Interviewer: The target is the mannose-specific PTS system EIIAB component from Lacticaseibacillus paracasei.

Target sequence: MIKYMFVTHGELAKGMMDAVRLIMGEDQEIYIDSISHKTSIHNFGKKVANTIVELDEGDGVIVLTDLALASPYNQASLAYKRIGNTVKYKVIAGTNLPMMLEAVSQRLQGNNDIEDVTQRILMQGRDGVKEFFEELNKYTETNPRNGFVEGNENIT

Starting minibinder: MTERERIRAMYTPEGRKELRELMKLVAELAADKSLSPEEKEERVKAFFAKAPKIGDPEYEKEIIELVSDF

This is the structural model for those sequences.
């Protein structure tokens, strides 16, 4: 089973897990942690590496973080310097609720392919980011008529 | 500089520009297997020599470490 670790600034991880449990079931578990202004970056890096090892059940660990190139993301990415090749892991930044739901969905489906699961999480995160009127504009510009026109090819 | 101060700087016009440059630099260095670790370090040091609002010496070391083994 792929295991997850979700690290955010403030109470964001708790709020997202509340939504995940509401939607996917109250028995859903993901390890969460938060970063404060008092967090030592070195001690956090050590904690992340230890947590990856403790969580792993043989199929790897996906670390979900909030901000790209913030120190939690960087320290999670550097975990291999402490743990080597003992655990396969991935690090994702910019985590949103669609990503969290996809992670749980793939776990419930029994998908233990960490490369495939990672790409599915990223795709759902990107696909879930929309602005309504921008979407209308794209459709109107590329499809000025409503629906498809079915015609006879090579009639004339 | 603290993590919170750096993140706040990232959400200013100048800091956003610096962050985009840094993301591009990190990706380029991670993809380029022809560069030695020393050459990658020099490229990162050149970025931080501009005294970016999002950076400090400890953050610079973190970024150098991030790119060194890729």
């Amino acid at each position: 089973m792929i295991k997850y670790m979700f690290v955010t600034h403030g109470e964001l991880a708790k709020g997202m897990m509340d939504a995940v449990r509401l939607i996917m079931g109250e028995d859903q578990e993901i390890y969460i942690d938060s970063i404060s202004h008092k967090t030592s970056i070195h001690n956090f890096g050590k904690k992340v590496a230890n947590t990856i090892v403790e969580l792993d059940e043989g199929d790897g660990v996906i670390v979900l973080t909030d901000l790209a190139l913030a120190s939690p993301y960087n320290q999670a990415s550097l975990a291999y310097k402490r743990i080597g090749n003992t655990v396969k892991y991935k690090v994702i930044a910019g985590t949103n609720l669609p990503m969290m739901l996809e992670a749980v969905s793939q776990r419930l489906q029994g998908n233990n392919d960490i490369e495939d699961v990672t790409q599915r999480i990223l795709m759902q995160g990107r696909d879930g980011v929309k602005e309504f009127f921008e979407e209308l504009n794209k459709y109107t510009e590329t499809n000025p008529r409503n629906g498809f026109v079915e015609g006879n090819e090579n009639i004339t | 500089m603290t993590e919170r101060e750096r993140i706040r700087a990232m959400y200013t016009p100048e800091g956003r520009k610096e962050l985009r440059e840094l993301m591009k630099l990190v990706a380029e260095l991670a993809a380029d297997k022809s560069l030695s670790p020393e050459e990658k370090e020099e490229r990162v040091k050149a970025f931080f020599a501009k005294a970016p609002k999002i950076g400090d010496p400890e953050y610079e070391k973190e970024i150098i470490e991030l790119v060194s083994d890729f």

Designer: All structures and binding outcomes here are computed, not measured.

Interviewer: The first trial is F70->R, at the binder's tail, where F70 rests against target Y80. Is the variant expected to keep, gain or lose binding?

Designer: Likely to keep it. Arginine only grazes Y80, and binder D69 loses its salt bridge to target K81, so those contacts seem dispensable here. The starting design remains the reference, the best so far.

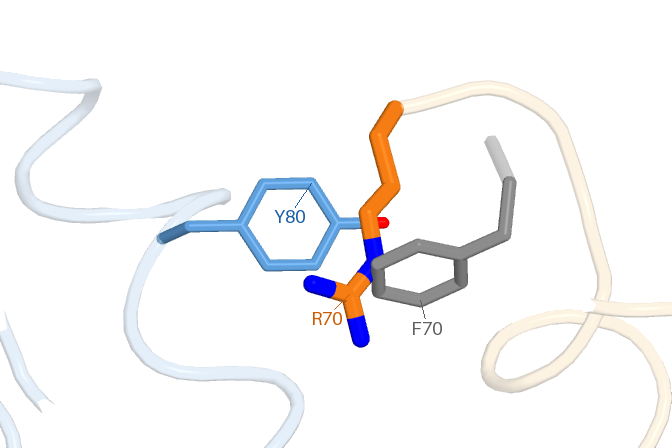
F70->R near target Y80, with the old binder overlaid on the new pose: old side chain gray, new orange, target blue. Throughout, dashed lines are the polar contacts of just the one model drawn; the text goes by what most predictions agree on, which may be fewer bonds.

Interviewer: Binder M23 in helix 2 touches target L69, and Y59 in helix 4 hydrogen-bonds to that leucine's backbone. Does M23->V/Y59->E improve or worsen predicted binding?

Designer: It worsens it. No reliable pose emerges, perhaps because the shorter side chains cannot hold L69.

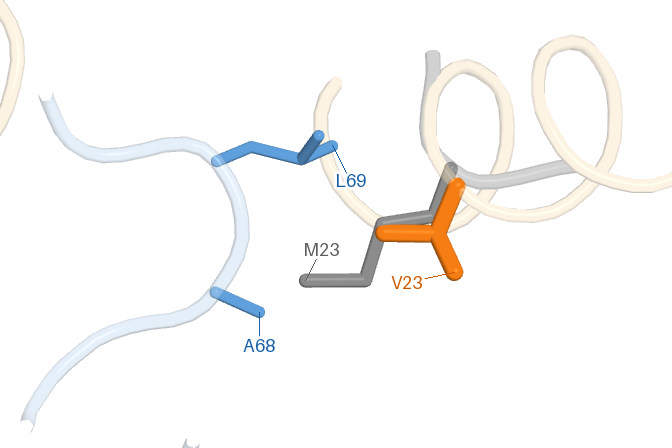
M23->V beside target A68 and L69.

Interviewer: Binder R4 in helix 1 just brushes target H37. Is predicted binding up, down or flat after R4->M?

Designer: Up, making this the reference. Methionine lies against target S36 and H37, although binder L19 leaves target L69. A flexible, uncharged side chain probably fits this loop better.

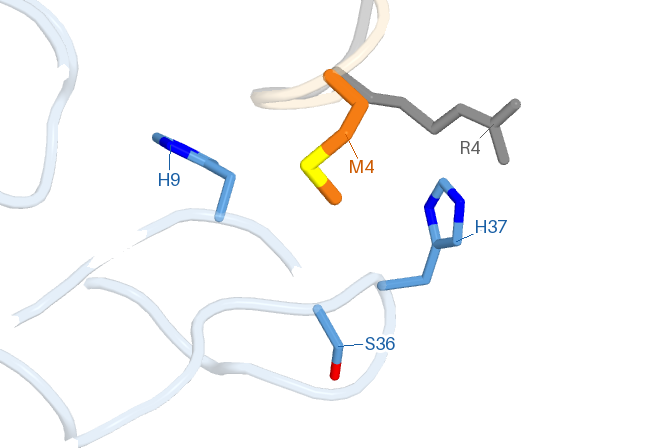
R4->M beside target H9, S36 and H37.

Interviewer: Neither S68 nor F70 in the binder's tail now holds a steady contact. Does S68->E/F70->R weaken predicted binding?

Designer: Yes, it does. Both new residues skim target K81, and E68 also skims Y80. Binder D69 loses its salt bridge to K81, which may explain the decline.

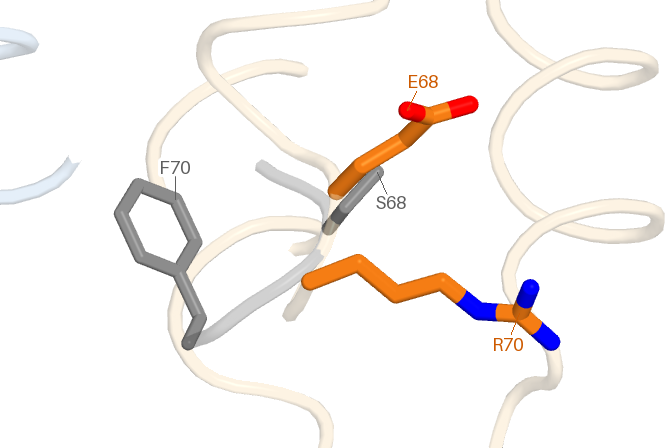
S68->E/F70->R, with no target residue close enough to draw.

Interviewer: Binder E3 in helix 1 hydrogen-bonds to target H9 and S71, and E62 in helix 4 to target S71, N74 and Q75. Should E3->N/E62->N keep, gain or lose binding?

Designer: Likely to lose a great deal. The pose becomes uncertain. Asparagine is shorter and neutral, so it may not sustain those bonds, but either substitution could be responsible.

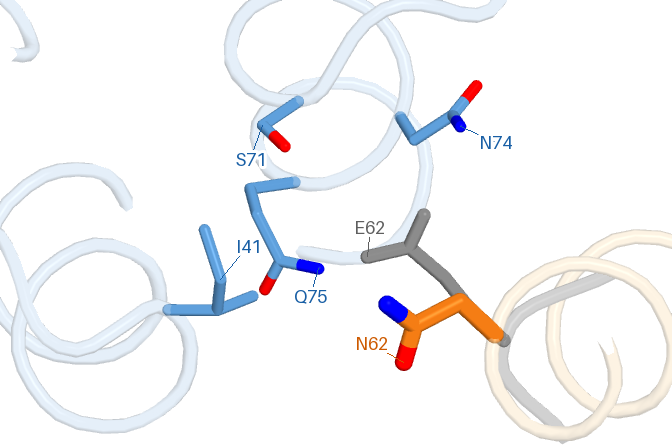
E62->N near target S71, N74 and Q75.

Interviewer: E3->L/E65->P/D69->Q changes E3 again, plus helix 4's E65, which contacts target L78 and K81, and the tail's D69, which bonds to target Y80 and K81. Does modelled binding improve or worsen?

Designer: It worsens sharply, with no dependable pose. Leucine cannot make E3's side-chain hydrogen bonds, and proline may disrupt the helix.

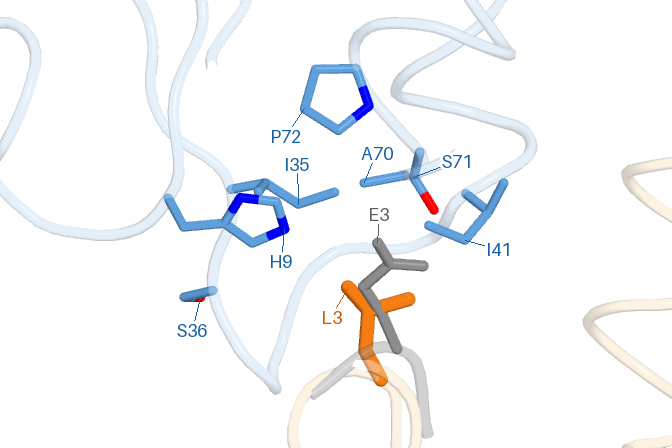
E3->L among target H9, I35 and S71.

Interviewer: Back to F70->R alone, on a reference where F70 has no stable contact. Up, down or flat?

Designer: Predicted binding is down. Arginine hardly reaches target K81. Binder E62 loses packing with target S71, and binder D69 its hydrogen bond to target Y80, so the cost may be indirect.

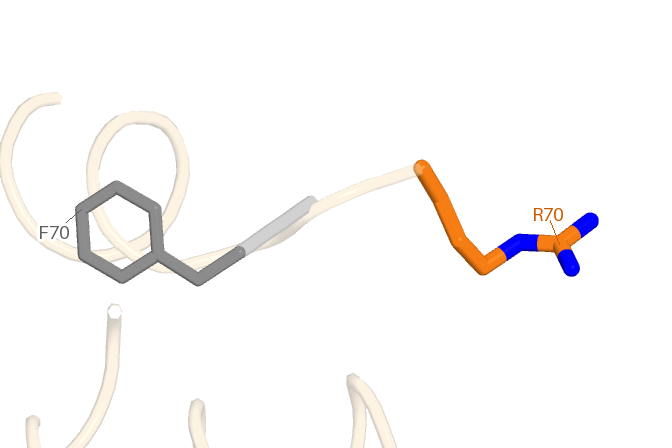
F70->R, with the old binder overlaid on the new pose and no target residue close enough to draw.

Interviewer: Binder I63 in helix 4 only grazes target N74. Does I63->S make a weaker binder?

Designer: Yes, far weaker in the prediction, with no settled pose. So faint a contact doesn't explain that. Isoleucine may instead support the binder's own fold.

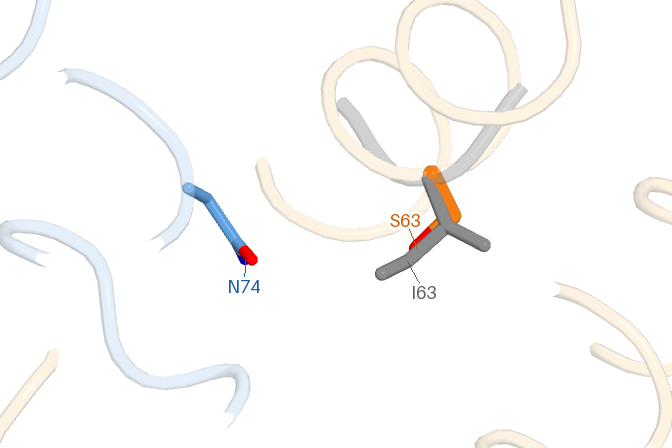
I63->S beside target N74.

Interviewer: Binder L22 in helix 2 meets target L69, and L66 in helix 4 meets target L78. Would L22->A/L66->F keep, gain or lose binding?

Designer: Likely to lose it. Phenylalanine contacts target S77 and L78, but alanine scarcely reaches L69. Binder D69 also trades its hydrogen bond to target Y80 for packing against K81. Reduced hydrophobic cover on L69 is one plausible cause.

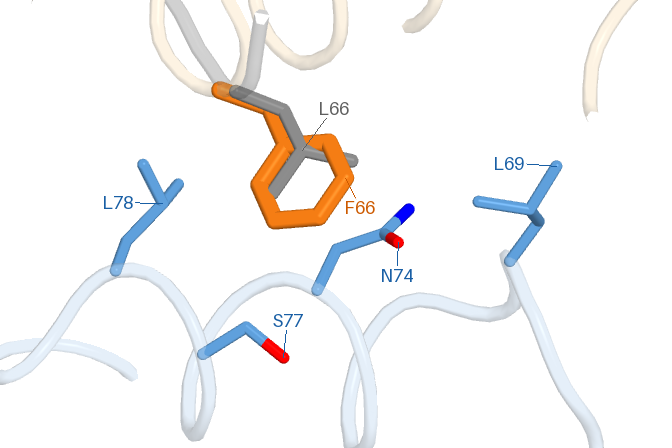
L66->F near target N74, S77 and L78.

Interviewer: Binder R6 in helix 1 hydrogen-bonds to target S71, while D69 holds target Y80 and K81. Does R6->N/D69->Q improve or worsen predicted binding?

Designer: It worsens it. N6 makes no lasting contact, and Q69 lies against target L78, Y80 and K81 without the old bonds. The added packing apparently cannot replace the polar links.

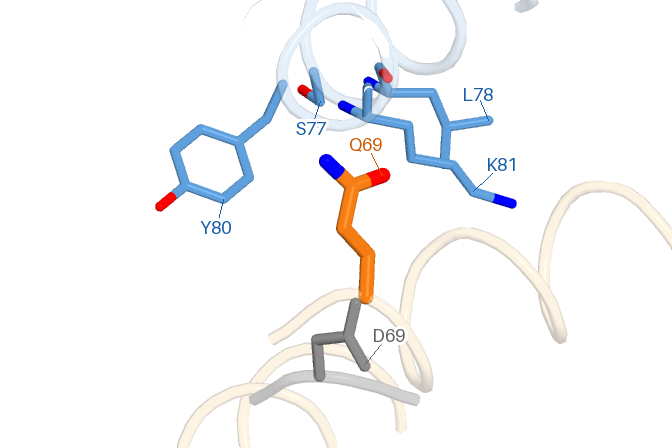
D69->Q beside target L78, Y80 and K81.

Interviewer: Binder R16 in helix 2 and F70 lack steady contacts, and M23 touches target L69. Up, down or flat after R16->Y/M23->E/F70->R?

Designer: Predicted binding is up, and all three enter the reference. Y16 makes no steady contact, E23 still touches L69, and R70 rests on target Y80 and hydrogen-bonds to N85. Since F70->R alone hurts the same reference, the gain seems to need at least one of its companions.

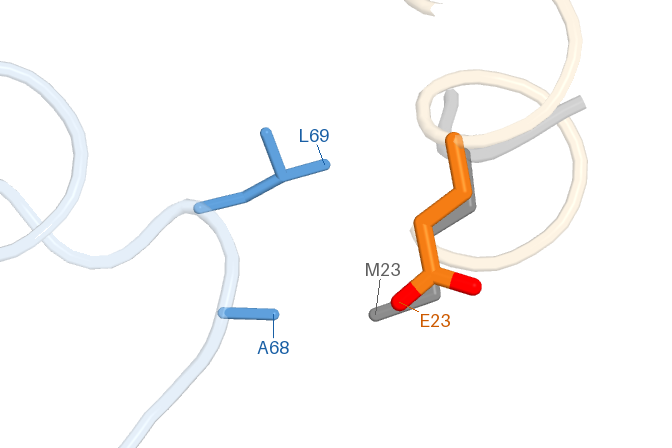
M23->E beside target A68 and L69.

Interviewer: Binder E3 still bonds to target H9 and S71. Does E3->L alone weaken predicted binding?

Designer: Yes, greatly, leaving no trustworthy pose. This isolates position 3 and suggests that its carboxylate anchors the binder through hydrogen bonds.

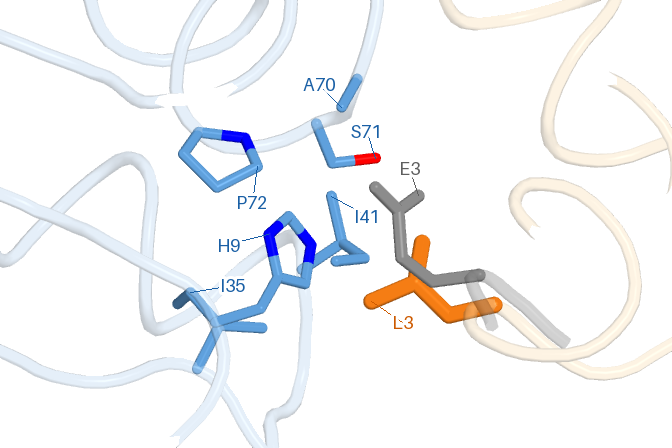
E3->L near target H9, I35 and S71.

Interviewer: Binder L66 sits against target N74 and L78. Is L66->K expected to keep, gain or lose binding?

Designer: Likely to lose it heavily. Lysine hydrogen-bonds to N74 but gives up the packing. A charge probably suits the nonpolar surface of L78 poorly.

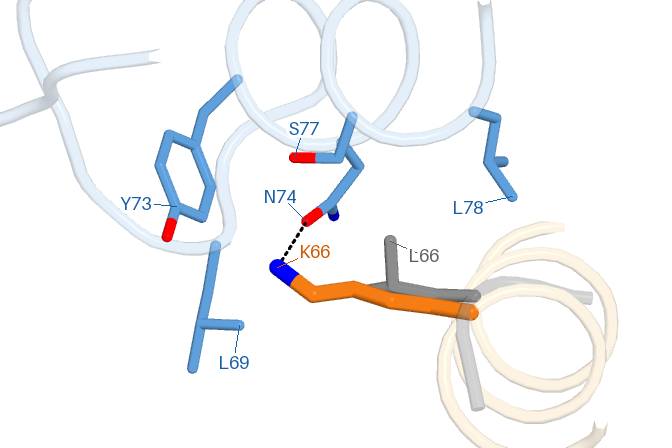
L66->K near target N74, S77 and L78.

Interviewer: Binder I7 in helix 1 touches target H9, L67 and A70. E65 touches target L78 and K81, with a backbone hydrogen bond to the latter. Does I7->V/E65->Q improve or worsen modelled binding?

Designer: It improves it, and becomes the reference. V7 retains only H9, and Q65 only L78, while binder E3 gains packing against target H9 and I41. The smaller valine may let E3 settle in, though neither substitution is tested alone.

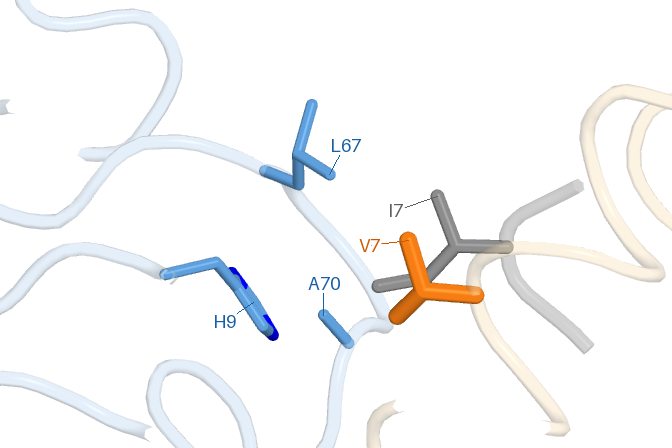
I7->V beside target H9, L67 and A70.

Interviewer: Binder E62 bonds to target S71, N74 and Q75, and S68 brushes target Y80 and K81. Up, down or flat after E62->I/S68->E?

Designer: Predicted binding is up, so both carry forward. I62 lies against N74, and E68 forms a salt bridge with K81. Together, packing and charge pairing seem to outweigh the lost hydrogen bonds.

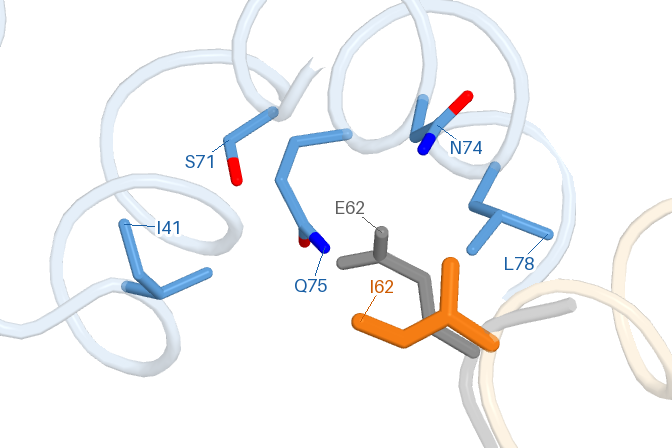
E62->I near target S71, N74 and Q75.

Interviewer: Binder M10 in helix 1 grazes target L69, Y59 bonds to that residue's backbone, and L66 covers target N74 and L78. Does M10->I/Y59->V/L66->D weaken predicted binding?

Designer: Yes, severely. I10 still grazes L69 and V59 rests on it, but the pose shifts and helix 2 lets go of L69. D66 has no stable contact, consistent with charge being unwelcome there, although the other substitutions may contribute.

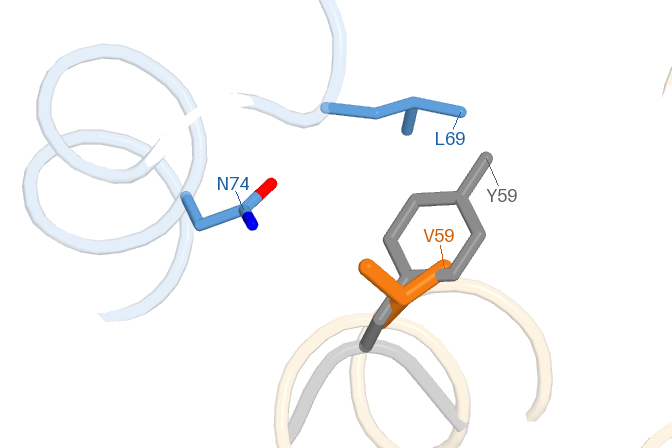
Y59->V near target L69 and N74, with the old binder overlaid on the new pose.

Interviewer: Binder M4 contacts target S36 and H37, while Q65 and L66 together cover target N74, L78 and K81. Should M4->R/Q65->M/L66->K keep, gain or lose binding?

Designer: Likely to lose a lot, and no clear pose appears. It reverses a helpful substitution and repeats a harmful one, so it says little about Q65->M.

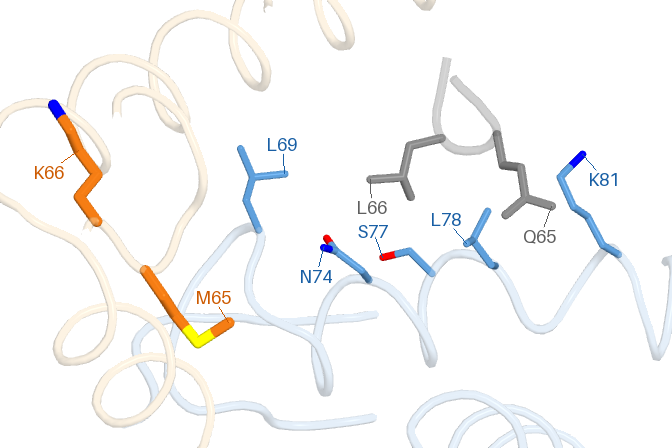
Q65->M/L66->K overlaid on the earlier pose, near target N74, L78 and K81.

Interviewer: M4->Y/D69->N/R70->L replaces that same methionine, plus D69, which skims target Y80, and R70, which rests on it. Does predicted binding improve or worsen?

Designer: It worsens greatly. Y4 adds packing with target H9 and hydrogen bonds to the backbone of I35 and S36. N69 meets target K81, but L70 hardly reaches Y80 and binder E68 loses its salt bridge. The disturbed tail may outweigh tyrosine's extra contacts.

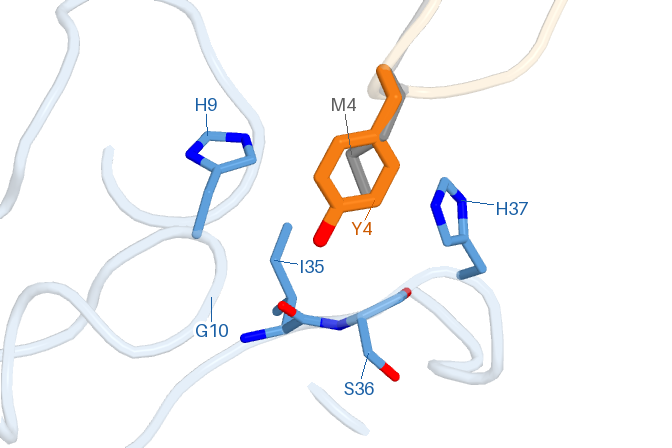
M4->Y beside target H9, I35, S36 and H37.

Interviewer: Binder M4 lies on target S36 and H37, E23 on target L69, and L66 on target N74 and L78. Does M4->K/E23->Q/L66->V make a weaker binder?

Designer: Yes, it is predicted to be much weaker, with no reliable pose. Lysine restores a positive charge at position 4, and valine may be too short at 66, but their effects can't be separated.

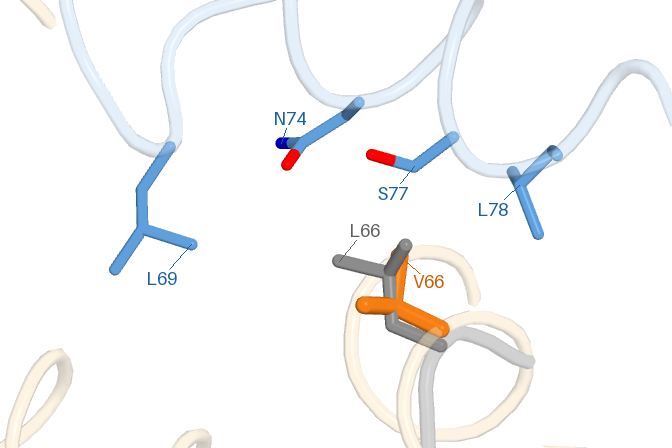
L66->V near target N74, S77 and L78.

Interviewer: Which design comes out best overall?

Designer: The one carrying R4->M/I7->V/R16->Y/M23->E/E62->I/E65->Q/S68->E/F70->R. It is predicted to bind far better than the start, with a confidently modelled interface.

Its sequence: MTEMERVRAMYTPEGYKELRELEKLVAELAADKSLSPEEKEERVKAFFAKAPKIGDPEYEKIIIQLVEDR

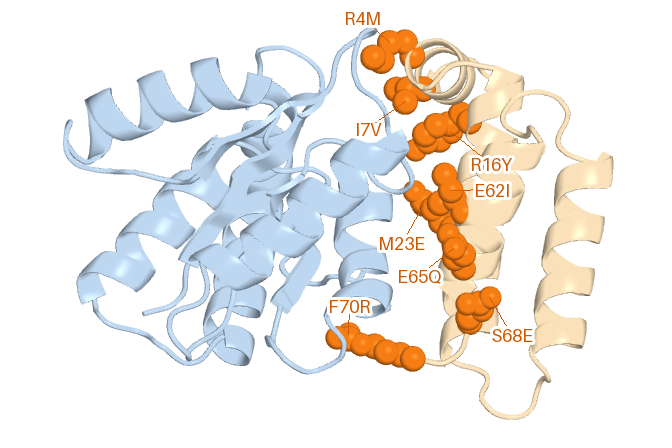
The final complex, with the target pale blue, the binder pale orange and side chains that differ from the start as orange spheres.

Interviewer: What does this target want from a binder?

Designer: The predictions favor glutamate at binder position 3, hydrogen-bonding to target H9 and S71, methionine at 4 against target S36 and H37, and leucine at 66 against target N74 and L78. They also favor keeping binder I63, despite its faint contact. Single substitutions support each of these.

Evidence for the rest comes from combinations. Binder L19, L22 and E23 surround target L69, while Y59 bonds to its backbone. Binder I62 and Q65 lie along the target helix bearing N74 and L78, an acid at 68 pairs with target K81, and R70 rests on target Y80.

The predictions disfavor removing the carboxylate at 3, placing a positive charge at 4, or putting either charge at 66. Tail substitutions depend on their companions, and extra contacts alone are no assurance of better predicted binding.